Engineer: The target is phasin from Hyphomicrobiales.

Target sequence: MSQSNFPHYEIPAEFRQFAEQGVEQARKAFTGFLDAANKAVDTFAAPNSFNAGAGDMTRRTLAYAEHNVTAALDLAQKLVKAKDVSEAMKHQADYLQSQVVSLQSQVKDFTAAVQKAGEEVTQTATKAAAPTKNGTKAG

Starting minibinder: MRRRLSREAREFFRLLHRLLELAFRDVRRTADDAFEVVDRLLKDGGVDPSEFERAFDRAMDEAEKSYREMERILDALE

In silico complex, binder last:
């Protein structure tokens, strides 16, 4: 065991307390925002309203934001507790990798939702164009 | 507080400070994007979400205050 001289440093206690308070305040504020936002979306984008599609996309964006903000706040909390460079850089690297995976998933999900909305519009237009003409169509 | 830290300790705390700054920046950016989407939807419906946005901004400002205090003390140790 030849690594006994690797530096182990802790953030002074008052700095850790300030940072932890800040993380928890941000988490509470964002959770409160999400709760209020989802209730507002329920009000304005009820099913079968003109706003239903916009409401669905807004809910997806809020879910992406919830995931991403939670991940960033969890990283901050881990960094406050890190005792050396290796630990801090591992947390940062893990976070960056998770952000790439999350972004890829969110882009895929958002793209599929937009494509599905486009299909519904096309099907509505096709249904509206159903033959109602006086027999111009033999086939 | 006149405690002199080793060079390695100062570099470690500056690294932590920088990484915390980036994490809070990510939170703020993500939250601002979400506020913009909700703001657009609610303003079209006649609702002003600005009270919620101001409360979040104030909480983030308090968190960043702690970050600025850390920077001030690190500067005093140089």
């Amino acid at each position: 065991m030849s690594q006994s001289n690797f530096p182990h440093y802790e953030i002074p206690a008052e700095f850790r307390q300030f940072a932890e308070q800040g993380v928890e305040q941000a988490r509470k504020a964002f959770t409160g925002f999400l709760d209020a936002a989802n209730k507002a979306v329920d009000t304005f984008a009820a099913p079968n309203s003109f706003n239903a599609g916009a409401g669905d996309m807004t809910r997806r964006t809020l879910a992406y934001a919830e995931h991403n903000v939670t991940a960033a706040l969890d990283l901050a909390q881990k960094l406050v507790k890190a005792k050396d460079v290796s630990e801090a850089m591992k947390h940062q690297a893990d976070y960056l990798q998770s952000q790439v995976v999350s972004l890829q998933s969110q882009v895929k999900d958002f793209t599929a939702a937009v494509q599905k909305a486009g299909e519904e519009v096309t099907q509505t237009a096709t249904k509206a164009a159903a033959p109602t003409k006086n027999g111009t169509k033999a086939g | 507080m006149r405690r002199r830290l080793s060079r390695e300790a100062r570099e470690f705390f500056r690294l932590l400070h920088r990484l915390l700054e980036l994490a809070f920046r990510d939170v703020r950016r993500t939250a601002d994007d979400a506020f913009e989407v909700v703001d657009r939807l609610l303003k079209d419906g006649g609702v002003d979400p600005s009270e919620f946005e101001r409360a979040f901004d104030r909480a983030m400002d308090e968190a960043e205050k702690s970050y600025r205090e850390m920077e001030r003390i690190l500067d005093a140790l140089e």

Analyst: Every structure and outcome here is a prediction, with no measurement behind it.

Engineer: What does Ala23Gly + Thr30Ile do to the binder?

Analyst: It is predicted to be very harmful. In the binder's first helix, Ala23 grazes target Ala72, Leu75 and Ala76, while Thr30 rests against target Ala65 and Val69. The mutant has no reliable pose. Glycine may loosen the helix, but its effect cannot be separated from isoleucine's.

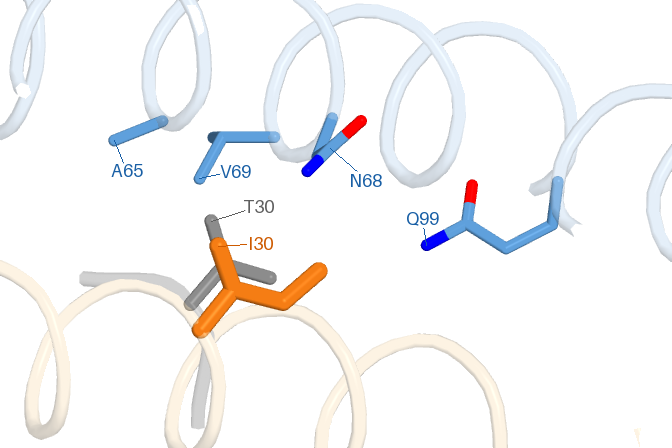
Thr30Ile near target Ala65, Asn68 and Val69, with the old side chain gray, the new one orange and target residues blue. The close-ups each come from a single predicted structure, whose polar contacts are dashed; the discussion ignores those that don't recur across predictions.

Engineer: And Met1Leu + Leu19Ile?

Analyst: This mutant is predicted to bind more weakly. Binder position 1 makes no lasting contact either way. Binder Leu19 meets target Leu79, Ala88 and Gln92, and isoleucine loses Ala88, perhaps because it branches closer to the backbone.

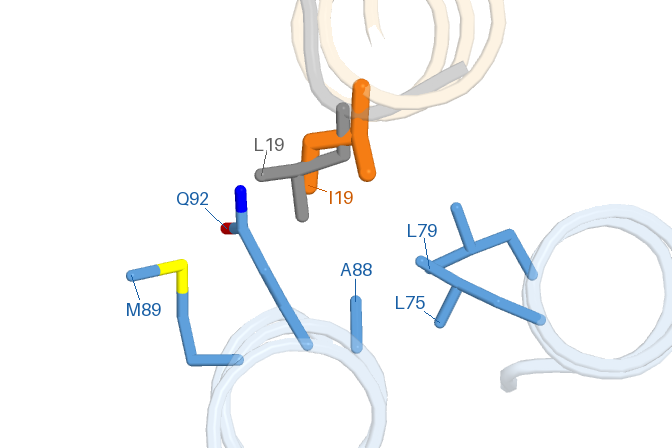
Leu19Ile beside target Leu79, Ala88 and Gln92.

Engineer: How does Leu41Phe + Glu69Ile fare?

Analyst: The calculation favors it, and it becomes the parent. Binder Leu41 lies against target Val41 and Thr58, whereas phenylalanine only brushes Thr58. In the second helix, Ile69 reaches target Phe15, where glutamate has no steady partner. That new hydrophobic contact may explain the gain, though neither substitution appears alone.

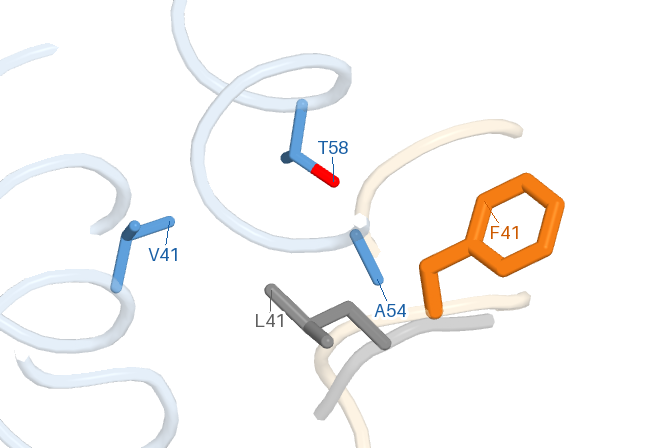
Leu41Phe with target Val41, Ala54 and Thr58.

Engineer: What about Phe12Val + Tyr67Trp?

Analyst: It is strongly disfavored. Binder Phe12 nestles among target Tyr9 and Ala82 through Val85, and binder Tyr67 touches target Val80. The mutant cannot be placed reliably. Valine probably cannot fill the ring's space, and tryptophan may add crowding.

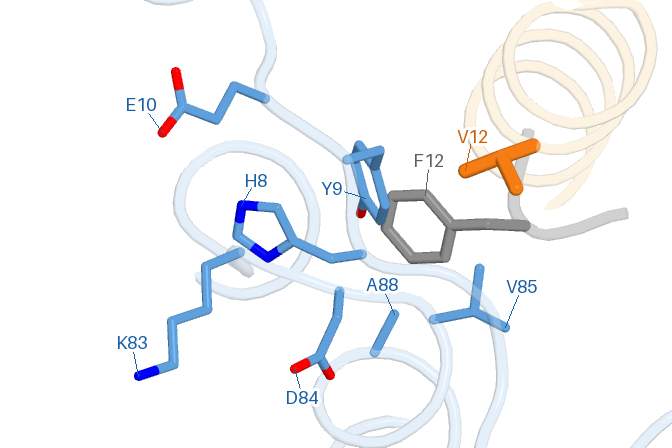
Phe12Val among target Tyr9, Lys83, Asp84 and Val85.

Engineer: What happens with Leu15Trp + Leu20Val?

Analyst: Predicted binding is much weaker. At binder position 15, tryptophan keeps target Met89 but trades Val85 for Ala88. Binder Leu20 spans target Ala76, Leu79 and Val80, while the shorter valine reaches only Leu79. This patch appears to need a particular shape as well as hydrophobicity.

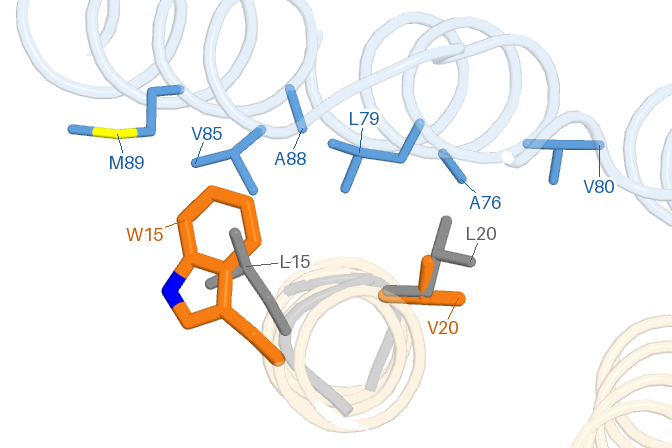
Leu15Trp + Leu20Val near target Ala76, Leu79, Val80, Val85 and Met89.

Engineer: And Val38Met + Pro49Ala + Met70Arg + Ile73Val?

Analyst: Together they are predicted to be very harmful. Binder position 38 moves from target Phe33 to Ala37 and Val41, position 49 loses a faint touch on target Phe33, and position 73 stays unengaged. Binder Arg70 lies against target Phe15, whereas methionine meets Ile11. A charge beside that nonpolar ring may be costly.

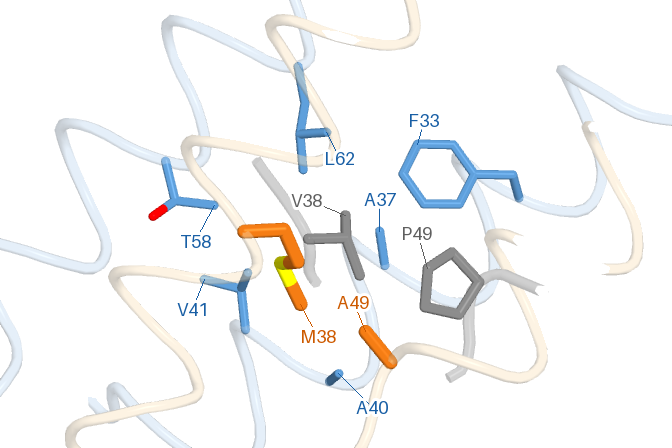
Val38Met + Pro49Ala with target Phe33, Ala37 and Val41.

Engineer: How about Leu5Val + Ala9Gln + Leu15Ala + Ala34Ile?

Analyst: The calculation strongly disfavors this set. Binder position 5 stays uninvolved and Gln9 gains target Tyr9, but shortening Leu15 gives up target Val85 and Met89. Binder Ile34 keeps target Phe30 and Phe33 and adds Leu62 and Ala65 as the pose shifts. Its bulk might wedge the helices apart, so added contacts need not mean a better fit.

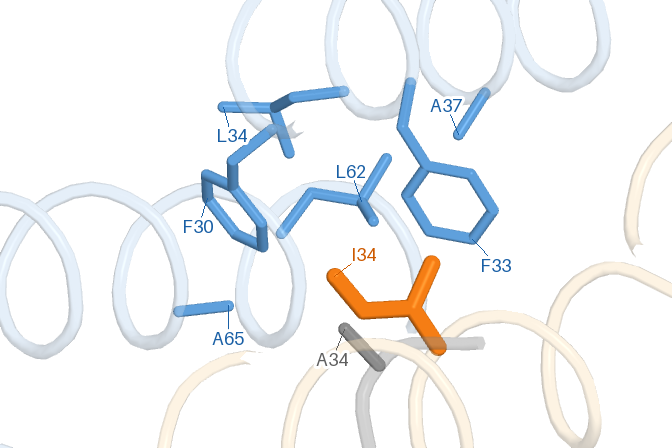
Ala34Ile among target Phe30, Phe33, Leu62 and Ala65.

Engineer: What does Ala34Trp + Leu42Lys give?

Analyst: A mutant predicted to bind far more weakly, with no dependable pose. The parent's Ala34 sits against target Phe30 and Phe33, and its Leu42 against target Ala37, Val41 and Thr58. Tryptophan plausibly overfills the first site, while lysine brings charge to the largely nonpolar second.

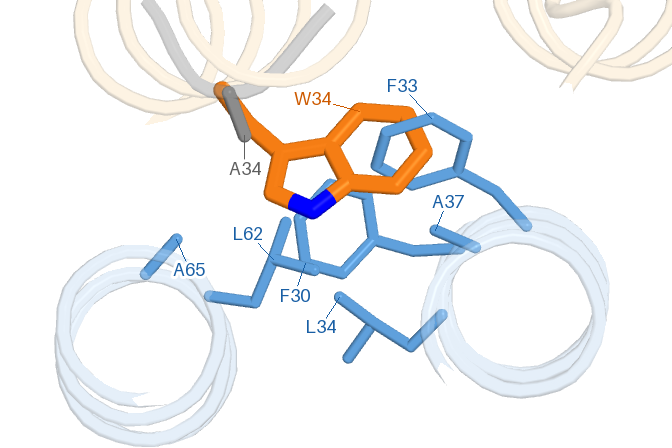
Ala34Trp, laid onto the parent's pose, near target Phe30 and Phe33.

Engineer: And Val47Leu + Ser66Ala?

Analyst: This pair is predicted to be helpful and is carried forward. The pose shifts, with binder loop position 47 moving from target Ala40 to Phe44, and position 66 from target Phe15 to Gly22. Leucine reaches farther, while alanine favors a helix and can sit close to a glycine, so either could contribute.

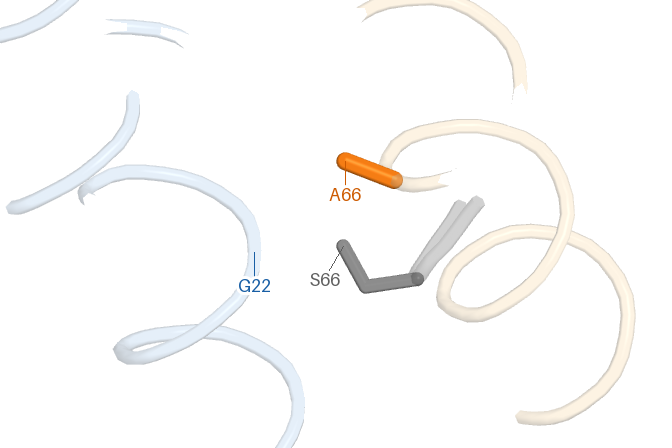
Ser66Ala beside target Gly22, with the old binder laid onto the new pose.

Engineer: What about Arg4Phe + Leu77Pro?

Analyst: It is predicted to be harmful. Binder position 4 has no steady partner before or after. Binder Leu77 touches target Pro12, and proline loses that contact in a shifted pose. Lacking a backbone amide hydrogen, proline may also fray the helix end.

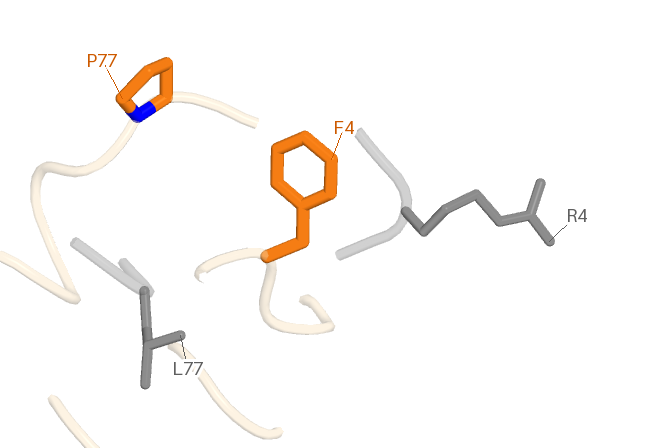
Arg4Phe + Leu77Pro, with the old binder laid onto the new pose.

Engineer: How does Ala9His + Glu62Gln compare?

Analyst: It is predicted to be harmless but no improvement, so the parent stays. Binder His9 keeps target Tyr9 and loses His8. Binder Gln62 keeps target Ala29 but loses glutamate's hydrogen bond to target Gln25, suggesting that bond matters little.

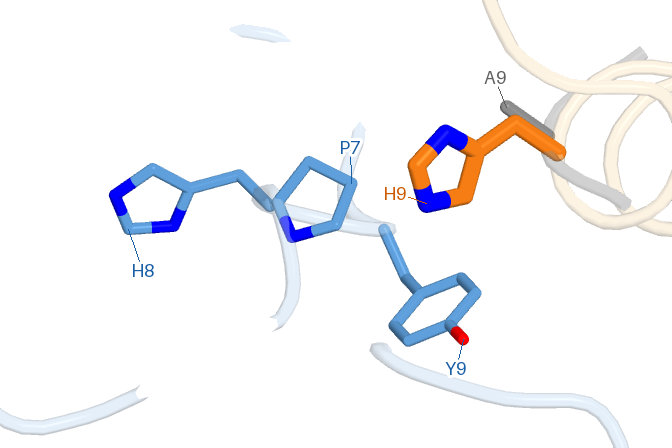
Ala9His next to target Pro7, His8 and Tyr9.

Engineer: And Glu8Tyr + Phe13Tyr + Phe35Ile + Met70Ile?

Analyst: That combination is strongly disfavored. Binder Tyr13 gains a hydrogen bond to the backbone of target Glu10, Ile35 sits more fully against target Phe33, and position 70 exchanges target Ala19 for Phe15. However, the pose shifts, and binder positions 8 and 12 both lose target Tyr9, which may outweigh those gains.

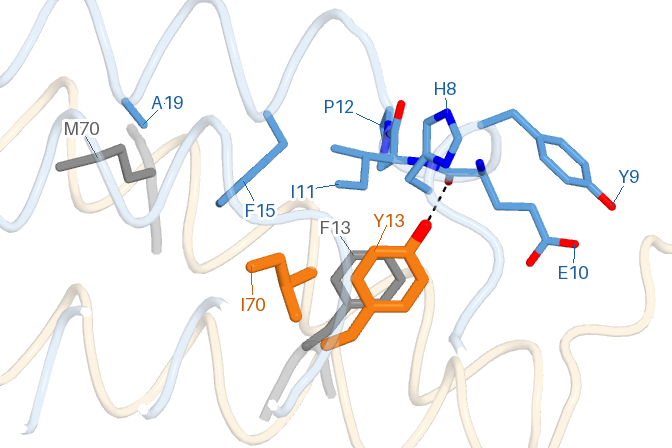
Phe13Tyr + Met70Ile near target Glu10, Ile11, Pro12, Phe15 and Ala19.

Engineer: What comes of Phe56Arg + Glu62Gln?

Analyst: Predicted binding is about the same, and the parent is retained. Binder Arg56 still meets target Phe33, perhaps through its long side chain or flat charged end. Binder Gln62 lies along target Gln25, Ala26 and Ala29, again without the hydrogen bond.

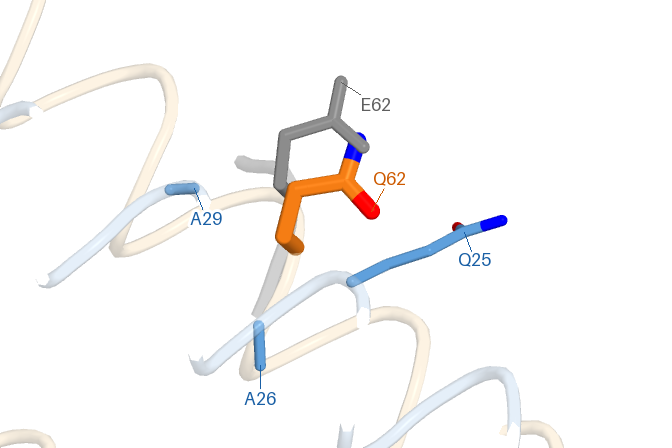
Glu62Gln with target Gln25, Ala26 and Ala29.

Engineer: How about Ala9Tyr + Val27Tyr + Phe41Trp + Ile73Tyr?

Analyst: These substitutions are predicted to be very harmful. Binder Tyr9 gains a hydrogen bond to the backbone of target Glu10, but Tyr27 loses target Phe30 and Leu73, and Tyr73 loses target Phe15. The parent's Phe41 now nestles against target Val41, Phe44, Ala45, Ala54 and Gly55, of which tryptophan keeps only Ala54 while reaching Gly53 and Ala117. The combined bulk probably drives the accompanying shift in pose.

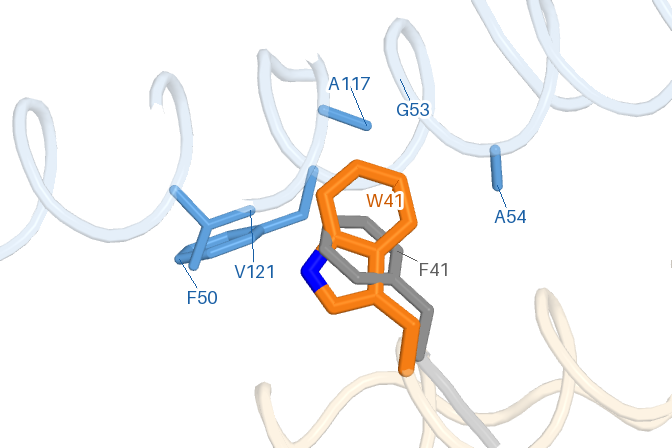
Phe41Trp near target Gly53, Ala54 and Ala117, with the old binder laid onto the new pose.

Engineer: And Leu20Ile + Phe24Leu?

Analyst: This mutant is predicted to bind much more weakly. Binder position 20 keeps target Leu79 but swaps Ala76 for Val80. Binder Phe24 rests on target Leu73, whereas leucine merely skims Ala76, and the pose shifts. Even conservative substitutions seem to upset the fit here.

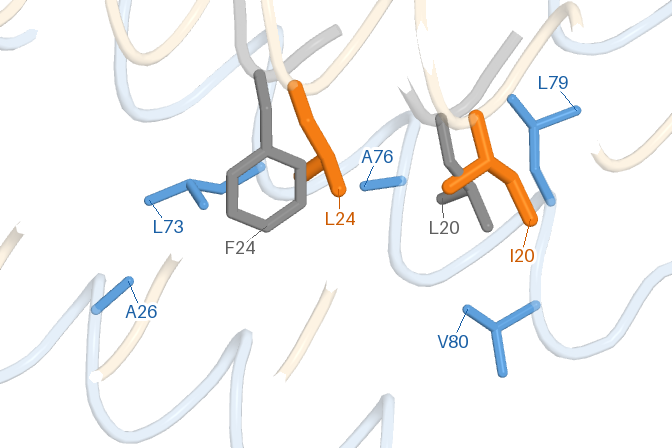
Leu20Ile + Phe24Leu beside target Leu73, Ala76, Leu79 and Val80.

Engineer: What does Phe24Leu + Ala55Leu + Met70Tyr + Leu77His do?

Analyst: The calculation disfavors it by a wide margin. Binder Leu55 engages target Phe33 more fully, and position 77 moves from target Pro12 to Ile11. Binder positions 24 and 70 lose target Leu73 and Ala19, respectively, and find no replacements. Those lost hydrophobic contacts are a plausible cause.

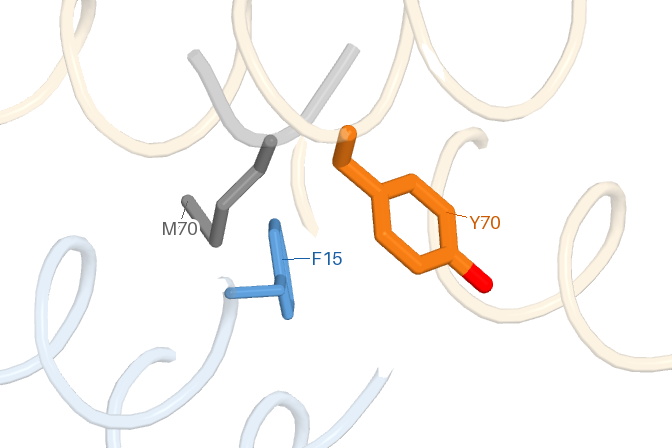
Met70Tyr near target Phe15, with the old binder laid onto the new pose.

Engineer: And Thr30Glu + Phe35Tyr + Ala63Thr + Met70Ile?

Analyst: It is predicted to bind more tightly and becomes the parent. Binder Glu30 leaves target Ala65, keeps Val69 and hydrogen-bonds to Asn68, whose amide suits a carboxylate. Binder Tyr35 settles against target Phe33, which phenylalanine only grazes. Binder Thr63 gives up target Phe30 for a light touch on Ala26, and Ile70 retains target Ala19. The hydrogen bond and ring contact may both help. Met70Ile also belongs to a strongly disfavored mutant, so a group's outcome is no verdict on each member.

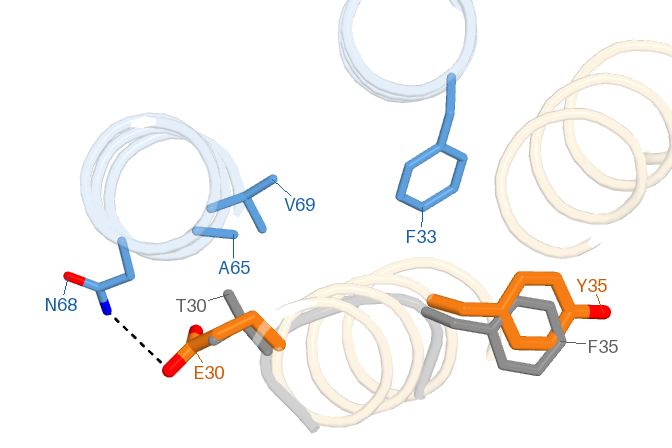
Thr30Glu + Phe35Tyr with target Phe33, Ala65, Asn68 and Val69.

Engineer: What about Leu20Trp + Leu47Asn + Glu51Lys + Leu74Glu?

Analyst: It is predicted to be very harmful. The pose shifts, taking binder position 20 from target Ala76 and Leu79 to Val107, and position 74 from target Ile11 to Ala40. Binder Asn47 loses target Thr43, and Lys51 loses a marginal contact with target Ala36. An oversized ring and polar replacements for leucines probably spoil the original fit.

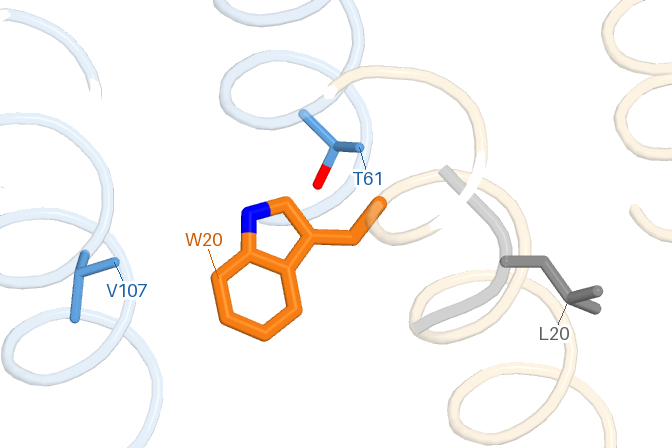
Leu20Trp near target Thr61 and Val107, with the old binder laid onto the new pose.

Engineer: Which design comes out best overall?

Analyst: The one carrying Thr30Glu + Phe35Tyr + Leu41Phe + Val47Leu + Ala63Thr + Ser66Ala + Glu69Ile + Met70Ile. The calculation strongly favors it over the start and models its interface with confidence.

Final sequence: MRRRLSREAREFFRLLHRLLELAFRDVRREADDAYEVVDRFLKDGGLDPSEFERAFDRAMDETEKAYRIIERILDALE

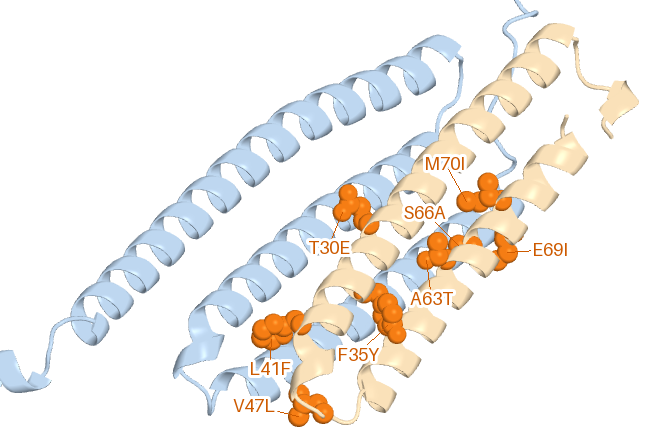
The final complex, with the target pale blue, the binder pale orange and side chains that differ from the start as orange spheres.

Engineer: So what does this target want from a binder?

Analyst: The predictions favor a long, closely fitted hydrophobic face, though grouped substitutions leave each position's share uncertain. On the binder's first helix, that means aromatic Phe12 between target Tyr9 and Val85, and leucines at 15, 19 and 20 against the target patch from Ala76 to Gln92. Binder Phe24 and Val27 continue the face, with small Ala34 against target Phe33 and Phe41 beside target Phe44. Polar residues fit where they have partners: binder Asp26 with target Tyr95, and binder Glu30 with target Asn68.

On the second helix, the favored design has small Ala66 opposite target Gly22, and isoleucines at 69, 70 and 73 against target Phe18, Ala19 and Phe15. Binder positions 56 and 62 appear more tolerant. The predictions disfavor mutants that shrink Phe12 or Phe24, reshape the leucines at 15, 19 and 20, enlarge Ala34, put charge at 42, 70 or 74, or bring glycine or proline into the helices at 23 or 77.